# Editing an antibody Fv against a phage baseplate plug protein

The target is a phage baseplate plug family protein from Pseudacidovorax.

Target sequence: MIQTIPLLAIANQKLSVTLNGQDVDLAFRQLTTGLYADISLGGKAIAVGTACLDRVKLVRHKYLGLKGDLYFVDTQGKEDPQHTGLGARWTLVYDLEA

Starting Fv, with heavy (HC) and light (LC) chains each numbered sequentially: VH: QVQLQQSGPELVKPGASVKISCKASGYTFTSYNISWVKQRPGEGPEWIGRIKPGSGATSSTGKFKDKATLTADKSSNTAYIHLSSLTSEDSAVYFCAREDVVDGRTYWGQGTTLTVSS VL: DIQMTQSPASLSASVGEAVTITCRLSENILSFLAWYQQKQGKSPQLLVYRASNLAEGVPSRFSGSGSGTQFSLKINSLQPEDFGTYYCQHLWYPPSTFGGGTKLEIK

This is the structural model for those sequences.
Amino acid sequence: MIQTIPLLAIANQKLSVTLNGQDVDLAFRQLTTGLYADISLGGKAIAVGTACLDRVKLVRHKYLGLKGDLYFVDTQGKEDPQHTGLGARWTLVYDLEA
Amino acid sequence: QVQLQQSGPELVKPGASVKISCKASGYTFTSYNISWVKQRPGEGPEWIGRIKPGSGATSSTGKFKDKATLTADKSSNTAYIHLSSLTSEDSAVYFCAREDVVDGRTYWGQGTTLTVSS
Amino acid sequence: DIQMTQSPASLSASVGEAVTITCRLSENILSFLAWYQQKQGKSPQLLVYRASNLAEGVPSRFSGSGSGTQFSLKINSLQPEDFGTYYCQHLWYPPSTFGGGTKLEIK
């Protein structure tokens, strides 16, 4: 099961989503060095200040409790996400089988 | 009912140019990429490139960078491939396909036969 | 560019047999692989998307499996209409290249 998470093309945003019955909080911040994510599962942090790279899992470790994982996909090439293209060029994906 | 209807066969002379159309229906044209694929007789498909019709952004292989130009017309829901400086090596069937890099489903046009002959 | 090796290049089998076609890639593409059947003179027809999902209308005797760098298409109980050429394609990052193909002939 794969799900696209809509994002706005803005430098900072926070959102709450339910992913396969899991309550997940996401925060994204654009810095000069890249886009960064904070992720919480059920109120507990599972990723803090994680760099968002094209096609690289954001949580990576099953012991943190998230079923599946999240990653960005550059729909045009293989460049890392930037805020100006969120929700269009760069799509945030939840992949249950990741 | 996603449908991609391509223009008819083309017979052209070497050195000429041709423009092949791919008219989309049954979905929101600007929401999905259109890719183009070349297939010579007896050979496998060869991916040329793709266009995002909403923005006009393209990605193509280096082999086709100077041969093929991809465009899209949002008002007619039509994608185009323009092939220039034609040689016999360009004789092939050209397909358009609707492509989604996340969903992974593809939908294909019927193909357009291009014959380059003196 | 992601290199794809599809095997075998050709295959001959009898009706009712099972066959397996494989596709290996030079990079991890997670599950972003499609399988196609192509009849001569026709467009490729999608059989499997994202490694293991059957496309609409595809018979259940077809199945896809694999992830990462190695993928397989299996046809159980081969039917006469299954002859043709089969291709894998990755839909990871561009170029979205195709495998070399497997020509399936029915004895």

All structures and outcomes here come from comparing predicted complexes, and none is measured.

## Candidate 1

With HC N33Q and LC R50K, the Fv is expected to be a much weaker binder than the starting design. Originally, HC N33 in CDR-H1 only grazes target T75, while LC R50 in CDR-L2 rests against target I2. Both edits conserve chemical character but alter reach and shape. The candidate cannot be placed reliably on the target, so neither edit can be singled out.

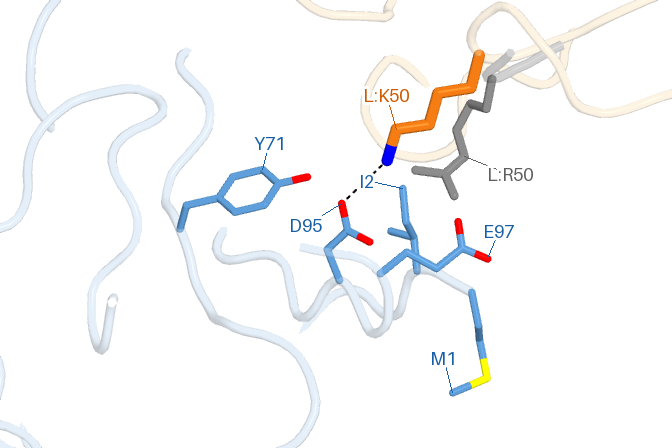
LC R50K near target I2, Y71 and D95, with the old side chain gray, the new one orange and target residues blue. Dashes in these pictures mark polar contacts in a single prediction; the description keeps to bonds found in a majority of the models.

## Candidate 2

HC R50G and LC Y93H make the modelled interface deteriorate sharply. In the starting design, HC R50 in CDR-H2 hydrogen-bonds to the backbone of target T75, and LC Y93 in CDR-L3 lies against target K78. No dependable complex emerges after the edits. Glycine has no side chain to supply that bond, and histidine offers less packing surface than tyrosine, so either may contribute.

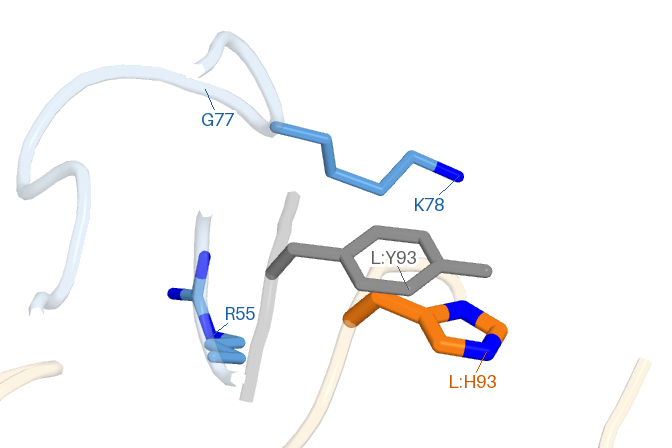
LC Y93H beside target R55, G77 and K78.

## Candidate 3

Combining HC S59L with LC W92D is expected to give a far weaker binder. HC S59 in CDR-H2 scarcely reaches target Q76, whereas LC W92 in CDR-L3 leans on target R55 and also makes a backbone hydrogen bond with it. Aspartate might seem a natural partner for arginine, but it gives up tryptophan's broad face. That explanation is tentative, since the new arrangement is uncertain.

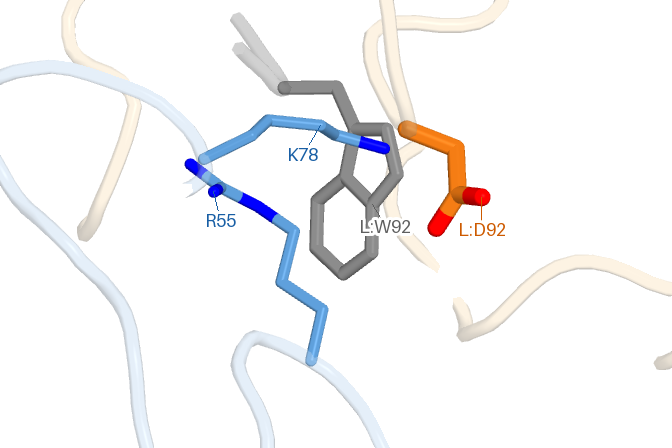
LC W92D beside target R55 and K78.

## Candidate 4

The modelled interface deteriorates greatly with LC R50L and LC P94Y. The original residues meet target I2 and G77, respectively, and their replacements have no trustworthy placement. Leucine could in principle suit an isoleucine neighbor, but tyrosine adds bulk and removes proline's constraint on CDR-L3, which may disturb the fit.

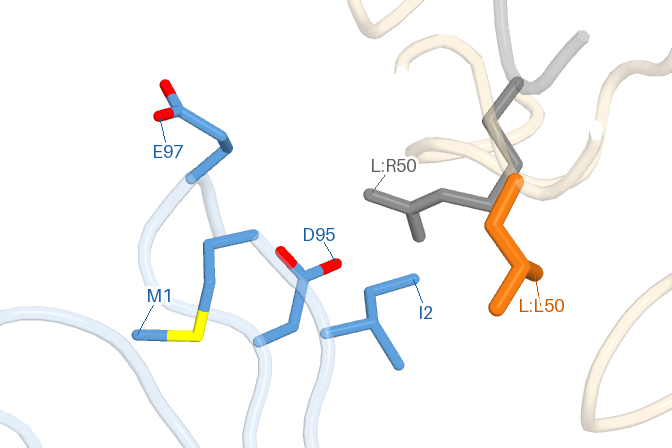
LC R50L near target I2, D95 and E97.

## Candidate 5

LC W92F and LC Y93F leave the modelled interface about as good as before. LC F92 preserves the packing and backbone hydrogen bond with target R55, and LC F93 touches target R55 as well as K78. A smaller aromatic ring therefore seems acceptable at LC 92.

The Fv also shifts. LC L30 reaches target R55, while LC S31 and LC R50 form hydrogen bonds to target D95 and Y71, respectively. In exchange, HC K52 loses its bond to target T75, and HC V102 leaves target I2 and V93. Gains and losses appear to cancel, and the starting design is retained.

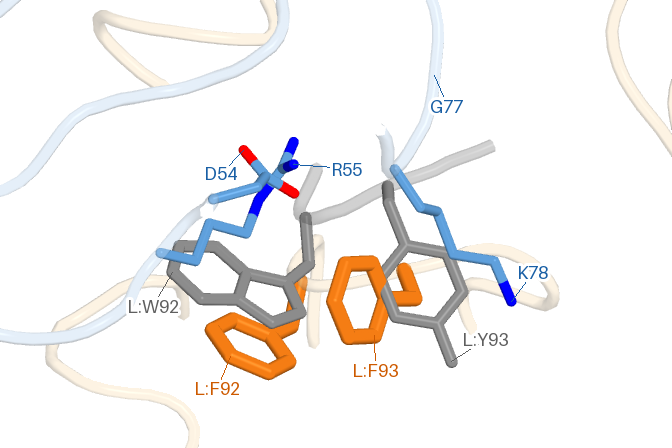
LC W92F and LC Y93F near target D54, R55, G77 and K78.

## Candidate 6

An Fv carrying HC V102F and LC Y93F is expected to be a much weaker binder. HC V102 in CDR-H3 normally nestles against the hydrophobic target residues I2 and V93. LC Y93F is tolerated in candidate 5, albeit with another partner, so suspicion falls on a ring too large for that patch. The prediction yields no reliable geometry to confirm this.

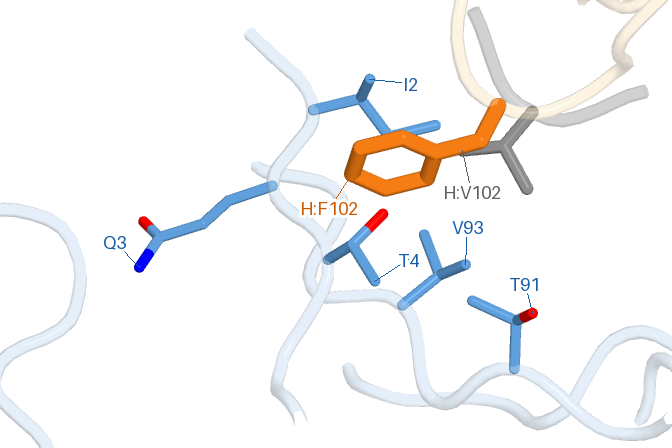
HC V102F overlaid on the earlier pose, near target I2, T4, T91 and V93.

## Candidate 7

With LC F32A and LC Y93I, the modelled interface improves. LC F32 in CDR-L1 rests on target Y71; alanine makes no lasting contact, but LC W92 now packs against that tyrosine. LC I93 keeps the contact with target K78 and adds target R55, plausibly because an aliphatic side chain suits the carbon stems of these charged residues.

The gain comes despite HC R50 approaching the like charge of target R55, and it cannot be assigned to either edit alone. Both are carried forward in the best design so far.

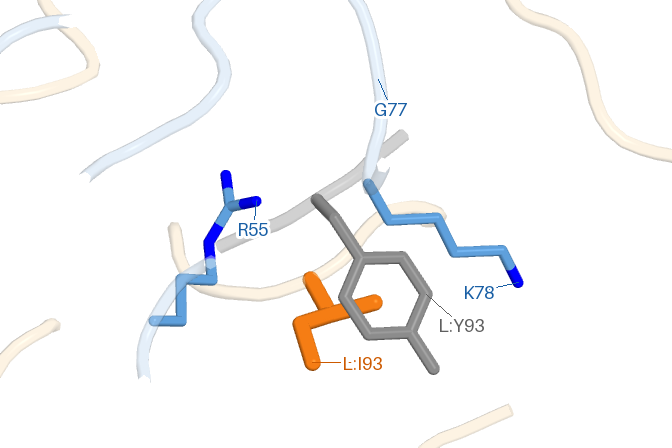
LC Y93I beside target R55, G77 and K78.

## Candidate 8

HC V102T and LC S31D are expected to produce a far weaker binder than candidate 7. There, HC V102 sits against target I2, T91 and V93, and LC S31 in CDR-L1 brushes target E97. The edited complex is too uncertain to read. Possibly threonine brings an unwelcome hydroxyl to a largely nonpolar patch, or aspartate repels the target glutamate.

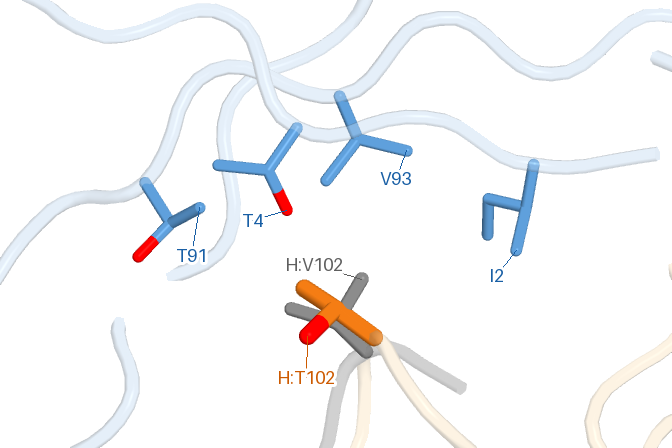
HC V102T overlaid on the earlier pose, near target I2, T91 and V93.

## Candidate 9

Under HC S55G and HC V102L, the modelled interface deteriorates severely. Glycine removes the hydrogen bond from HC S55 in CDR-H2 to target Q76. HC L102 meets target V73 and T91 but abandons target I2 and V93, and HC V101 also picks up target V73. This relocated packing apparently fails to repay what is lost.

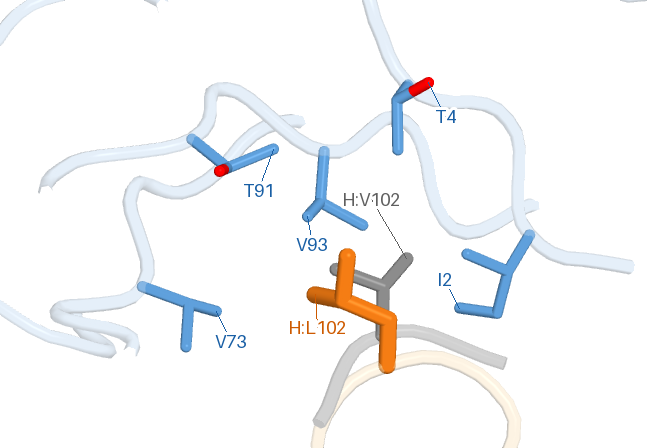
HC V102L among target I2, V73, T91 and V93.

## Candidate 10

The pairing of HC K52E and HC D103W is expected to be a much weaker binder. HC K52 in CDR-H2 lies along target Q76 and hydrogen-bonds to target T75 and the backbone of target A88, while HC D103 in CDR-H3 only skims target I2. Glutamate cannot donate hydrogen bonds as lysine does, a likely cost. Without a credible new structure, crowding by tryptophan also remains possible.

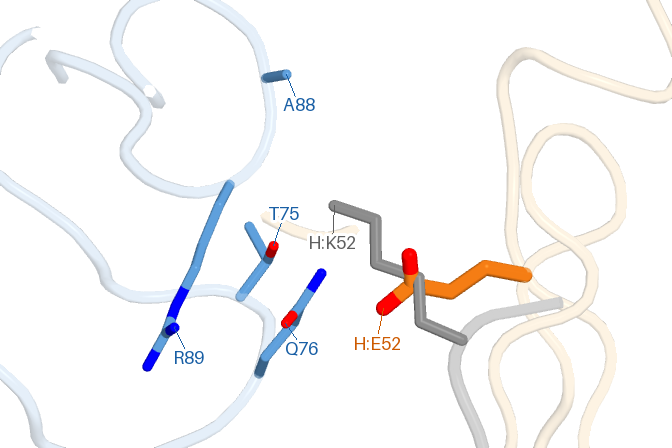
HC K52E near target T75, Q76, A88 and R89.

## Candidate 11

After HC R50K and LC I93A, the modelled interface deteriorates. In place of an arginine close to target R55, HC K50 bonds to the backbone of target T75. However, HC N33 and HC K52 lose their own bonds to that threonine, and HC K52 parts from target Q76. LC A93 still touches target R55 but no longer K78. The surrounding losses seem to outweigh the new bond.

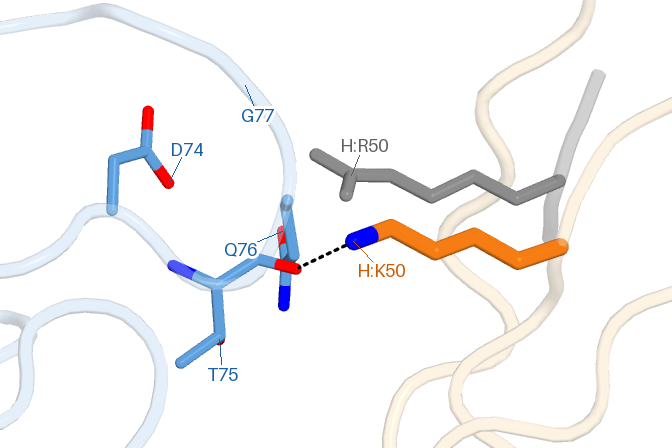
HC R50K beside target D74, T75, Q76 and G77.

## Candidate 12

HC R50Y with HC S55G is expected to make a weaker binder. Tyrosine removes the positive charge near target R55, packs against target Q76 and bonds to its backbone. Meanwhile, glycine forfeits the serine's bond to target Q76, and HC V102 slips off target I2. As in candidate 11, attractive local chemistry may be offset elsewhere.

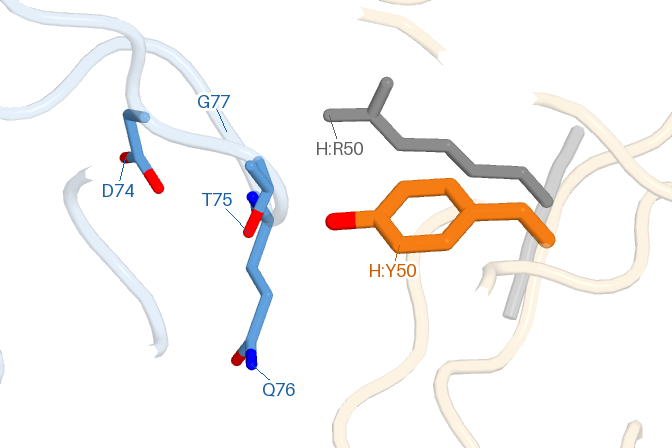
HC R50Y beside target D74, T75, Q76 and G77.

## Candidate 13

HC N33I and LC S31I cause a large deterioration of the modelled interface. In the best design so far, HC N33 hydrogen-bonds to the backbone of target T75, and LC S31 is just within reach of target E97. Isoleucine's side chain can bond to neither, which suggests a mismatch with polar surroundings, although the Fv's new position is unresolved.

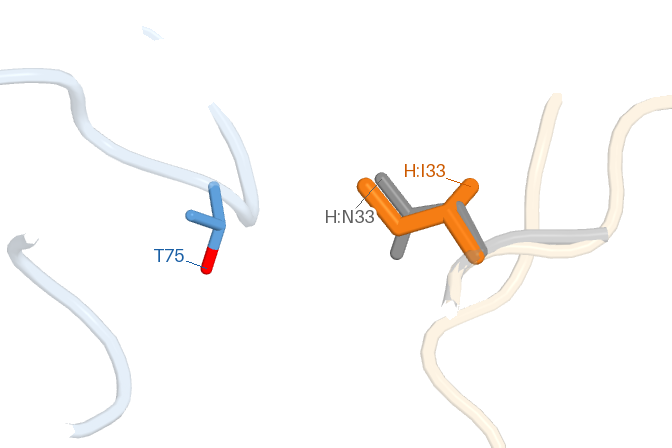
HC N33I overlaid on the earlier pose, next to target T75.

## Candidate 14

With HC R50I and HC V102L, a far weaker binder is expected. HC I50 removes the charge near target R55 but finds no stable contact. HC L102 merely grazes target I2, T4 and V93, where valine packs well. Hydrogen bonds also disappear from HC N33 and HC K52 to target T75, and from HC S55 to target Q76. Together with candidate 9, this suggests that hydrophobicity alone is insufficient at HC 102.

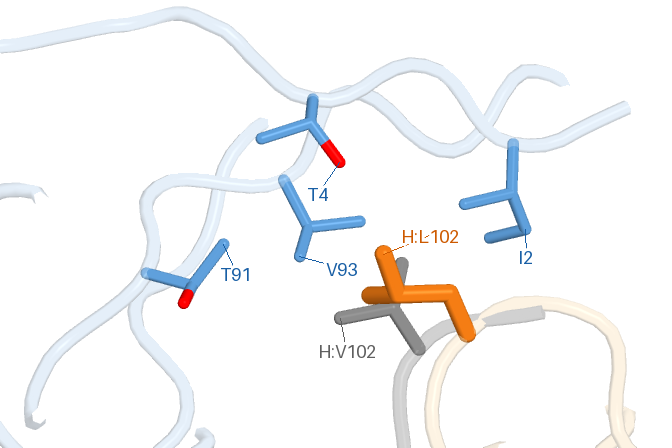
HC V102L near target I2, T4, T91 and V93.

## Candidate 15

The modelled interface deteriorates steeply with HC R50Y and LC R50Y. In the best design so far, LC R50 both touches target I2 and forms a salt bridge with target D95, which neutral tyrosine cannot reproduce. No convincing complex is predicted. Since HC R50Y accompanies a milder decline in candidate 12, the LC edit plausibly adds to the damage.

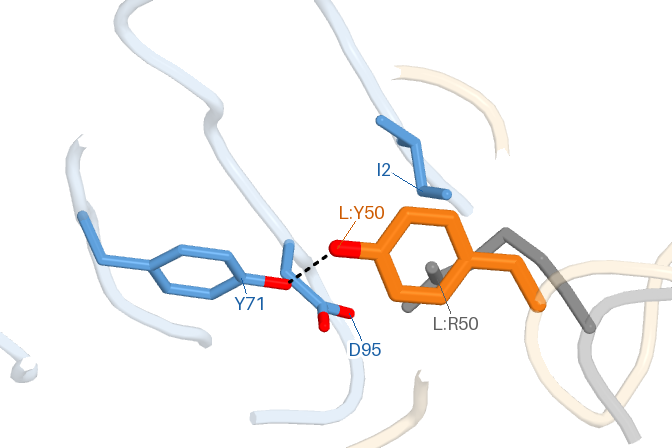
LC R50Y near target I2, Y71 and D95.

## Candidate 16

HC A57D plus LC L30S is expected to yield a much weaker binder. HC A57 in CDR-H2 abuts target Q76, and LC L30 in CDR-L1 lies against target Y71. Both edits turn nonpolar contacts polar, and serine is probably too small to cover the tyrosine ring. The replacements cannot be located with confidence, so their shares remain unknown.

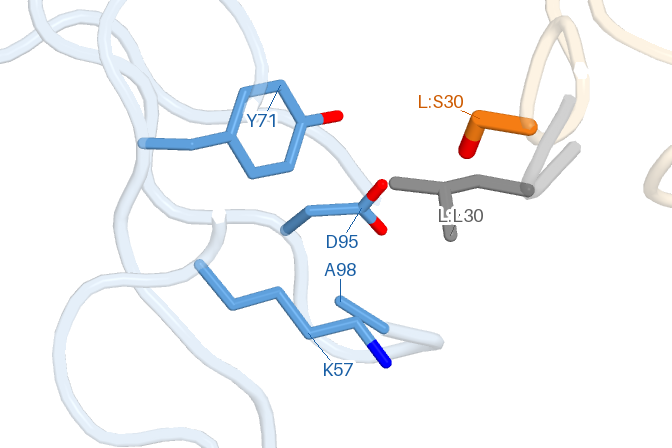
LC L30S near target K57, Y71 and D95.

## Candidate 17

When LC S31Y joins LC R50Y, the modelled interface deteriorates greatly. The edits remove the arginine that pairs with target D95 and put a bulky ring where serine skirts target E97. There is no secure model of the result, but neutral aromatics may be poor partners for this acidic stretch.

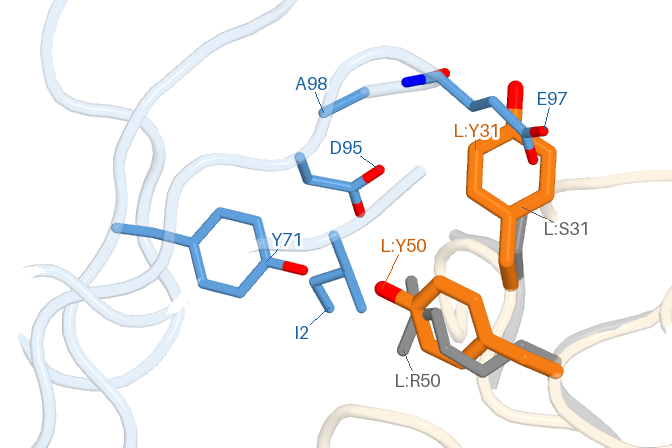
LC S31Y and LC R50Y overlaid on the earlier pose, near target I2, Y71, D95 and E97.

## Candidate 18

With HC S55V and LC S31R, the Fv is expected to be a stronger binder than candidate 7. HC V55 trades serine's hydrogen bond to target Q76 for packing against target R89. LC R31 lies along target E97 and forms a salt bridge with it, offering a positive charge that the aspartate, isoleucine and tyrosine tried here lack.

Elsewhere, HC N33 gains a bond to target Q76, LC P94 settles on target G77, and HC R50 no longer crowds target R55, although HC K52 and HC A57 stop packing against target Q76. The two edits cannot be separated, and both are kept.

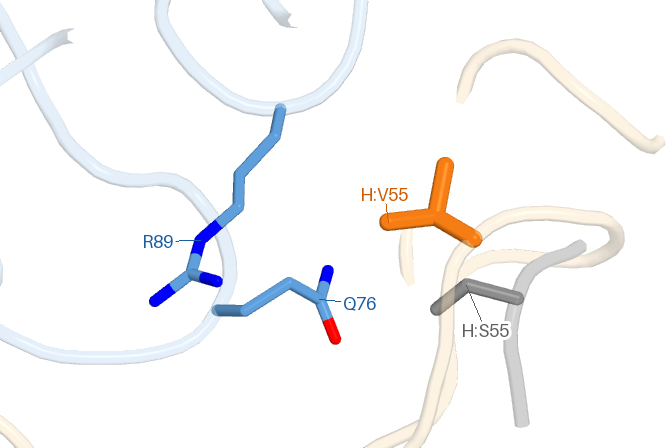
HC S55V beside target Q76 and R89.

## The final design and what the predictions favor

Candidate 18 is the best overall. Carrying HC S55V, LC S31R, LC F32A and LC Y93I, it is expected to be a much stronger binder than the starting design.

Final sequences: VH: QVQLQQSGPELVKPGASVKISCKASGYTFTSYNISWVKQRPGEGPEWIGRIKPGVGATSSTGKFKDKATLTADKSSNTAYIHLSSLTSEDSAVYFCAREDVVDGRTYWGQGTTLTVSS VL: DIQMTQSPASLSASVGEAVTITCRLSENILRALAWYQQKQGKSPQLLVYRASNLAEGVPSRFSGSGSGTQFSLKINSLQPEDFGTYYCQHLWIPPSTFGGGTKLEIK

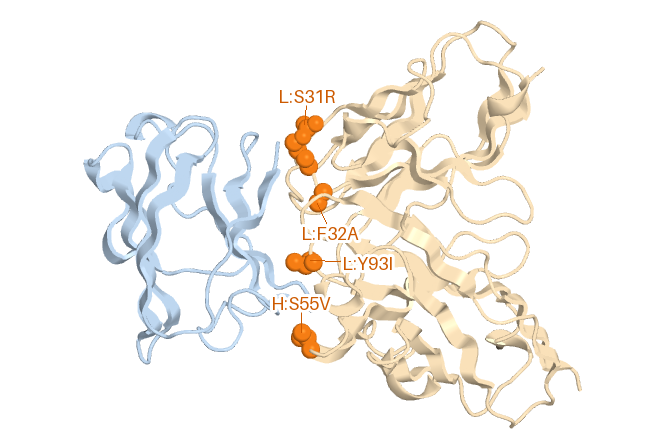
The final complex, with the target pale blue, the binder pale orange and side chains that differ from the start as orange spheres.

Because the edits come in pairs, preferences at single positions are inferences. On the light chain, the predictions favor arginines at LC 31 and LC 50, facing target E97 and D95. They also favor nonpolar packing: leucine at LC 30 against target Y71, an aromatic ring at LC 92 against target R55, isoleucine at LC 93 across target R55 and K78, and proline at LC 94 on target G77. LC 32 can be small.

On the heavy chain, they favor compact valines at HC 102 against target I2 and V93, at HC 101 against target T75, and at HC 55 against target R89. The target loops containing T75, Q76 and A88 call for hydrogen-bond donors, supplied by HC N33, HC R50 and HC K52.

The predictions argue against larger or more polar residues at HC 102, replacing R50 on either chain, glycine at HC 55, and new acidic side chains at the contact positions tried. Above all, they favor additions that leave the existing hydrophobic patch and hydrogen-bond network largely in place.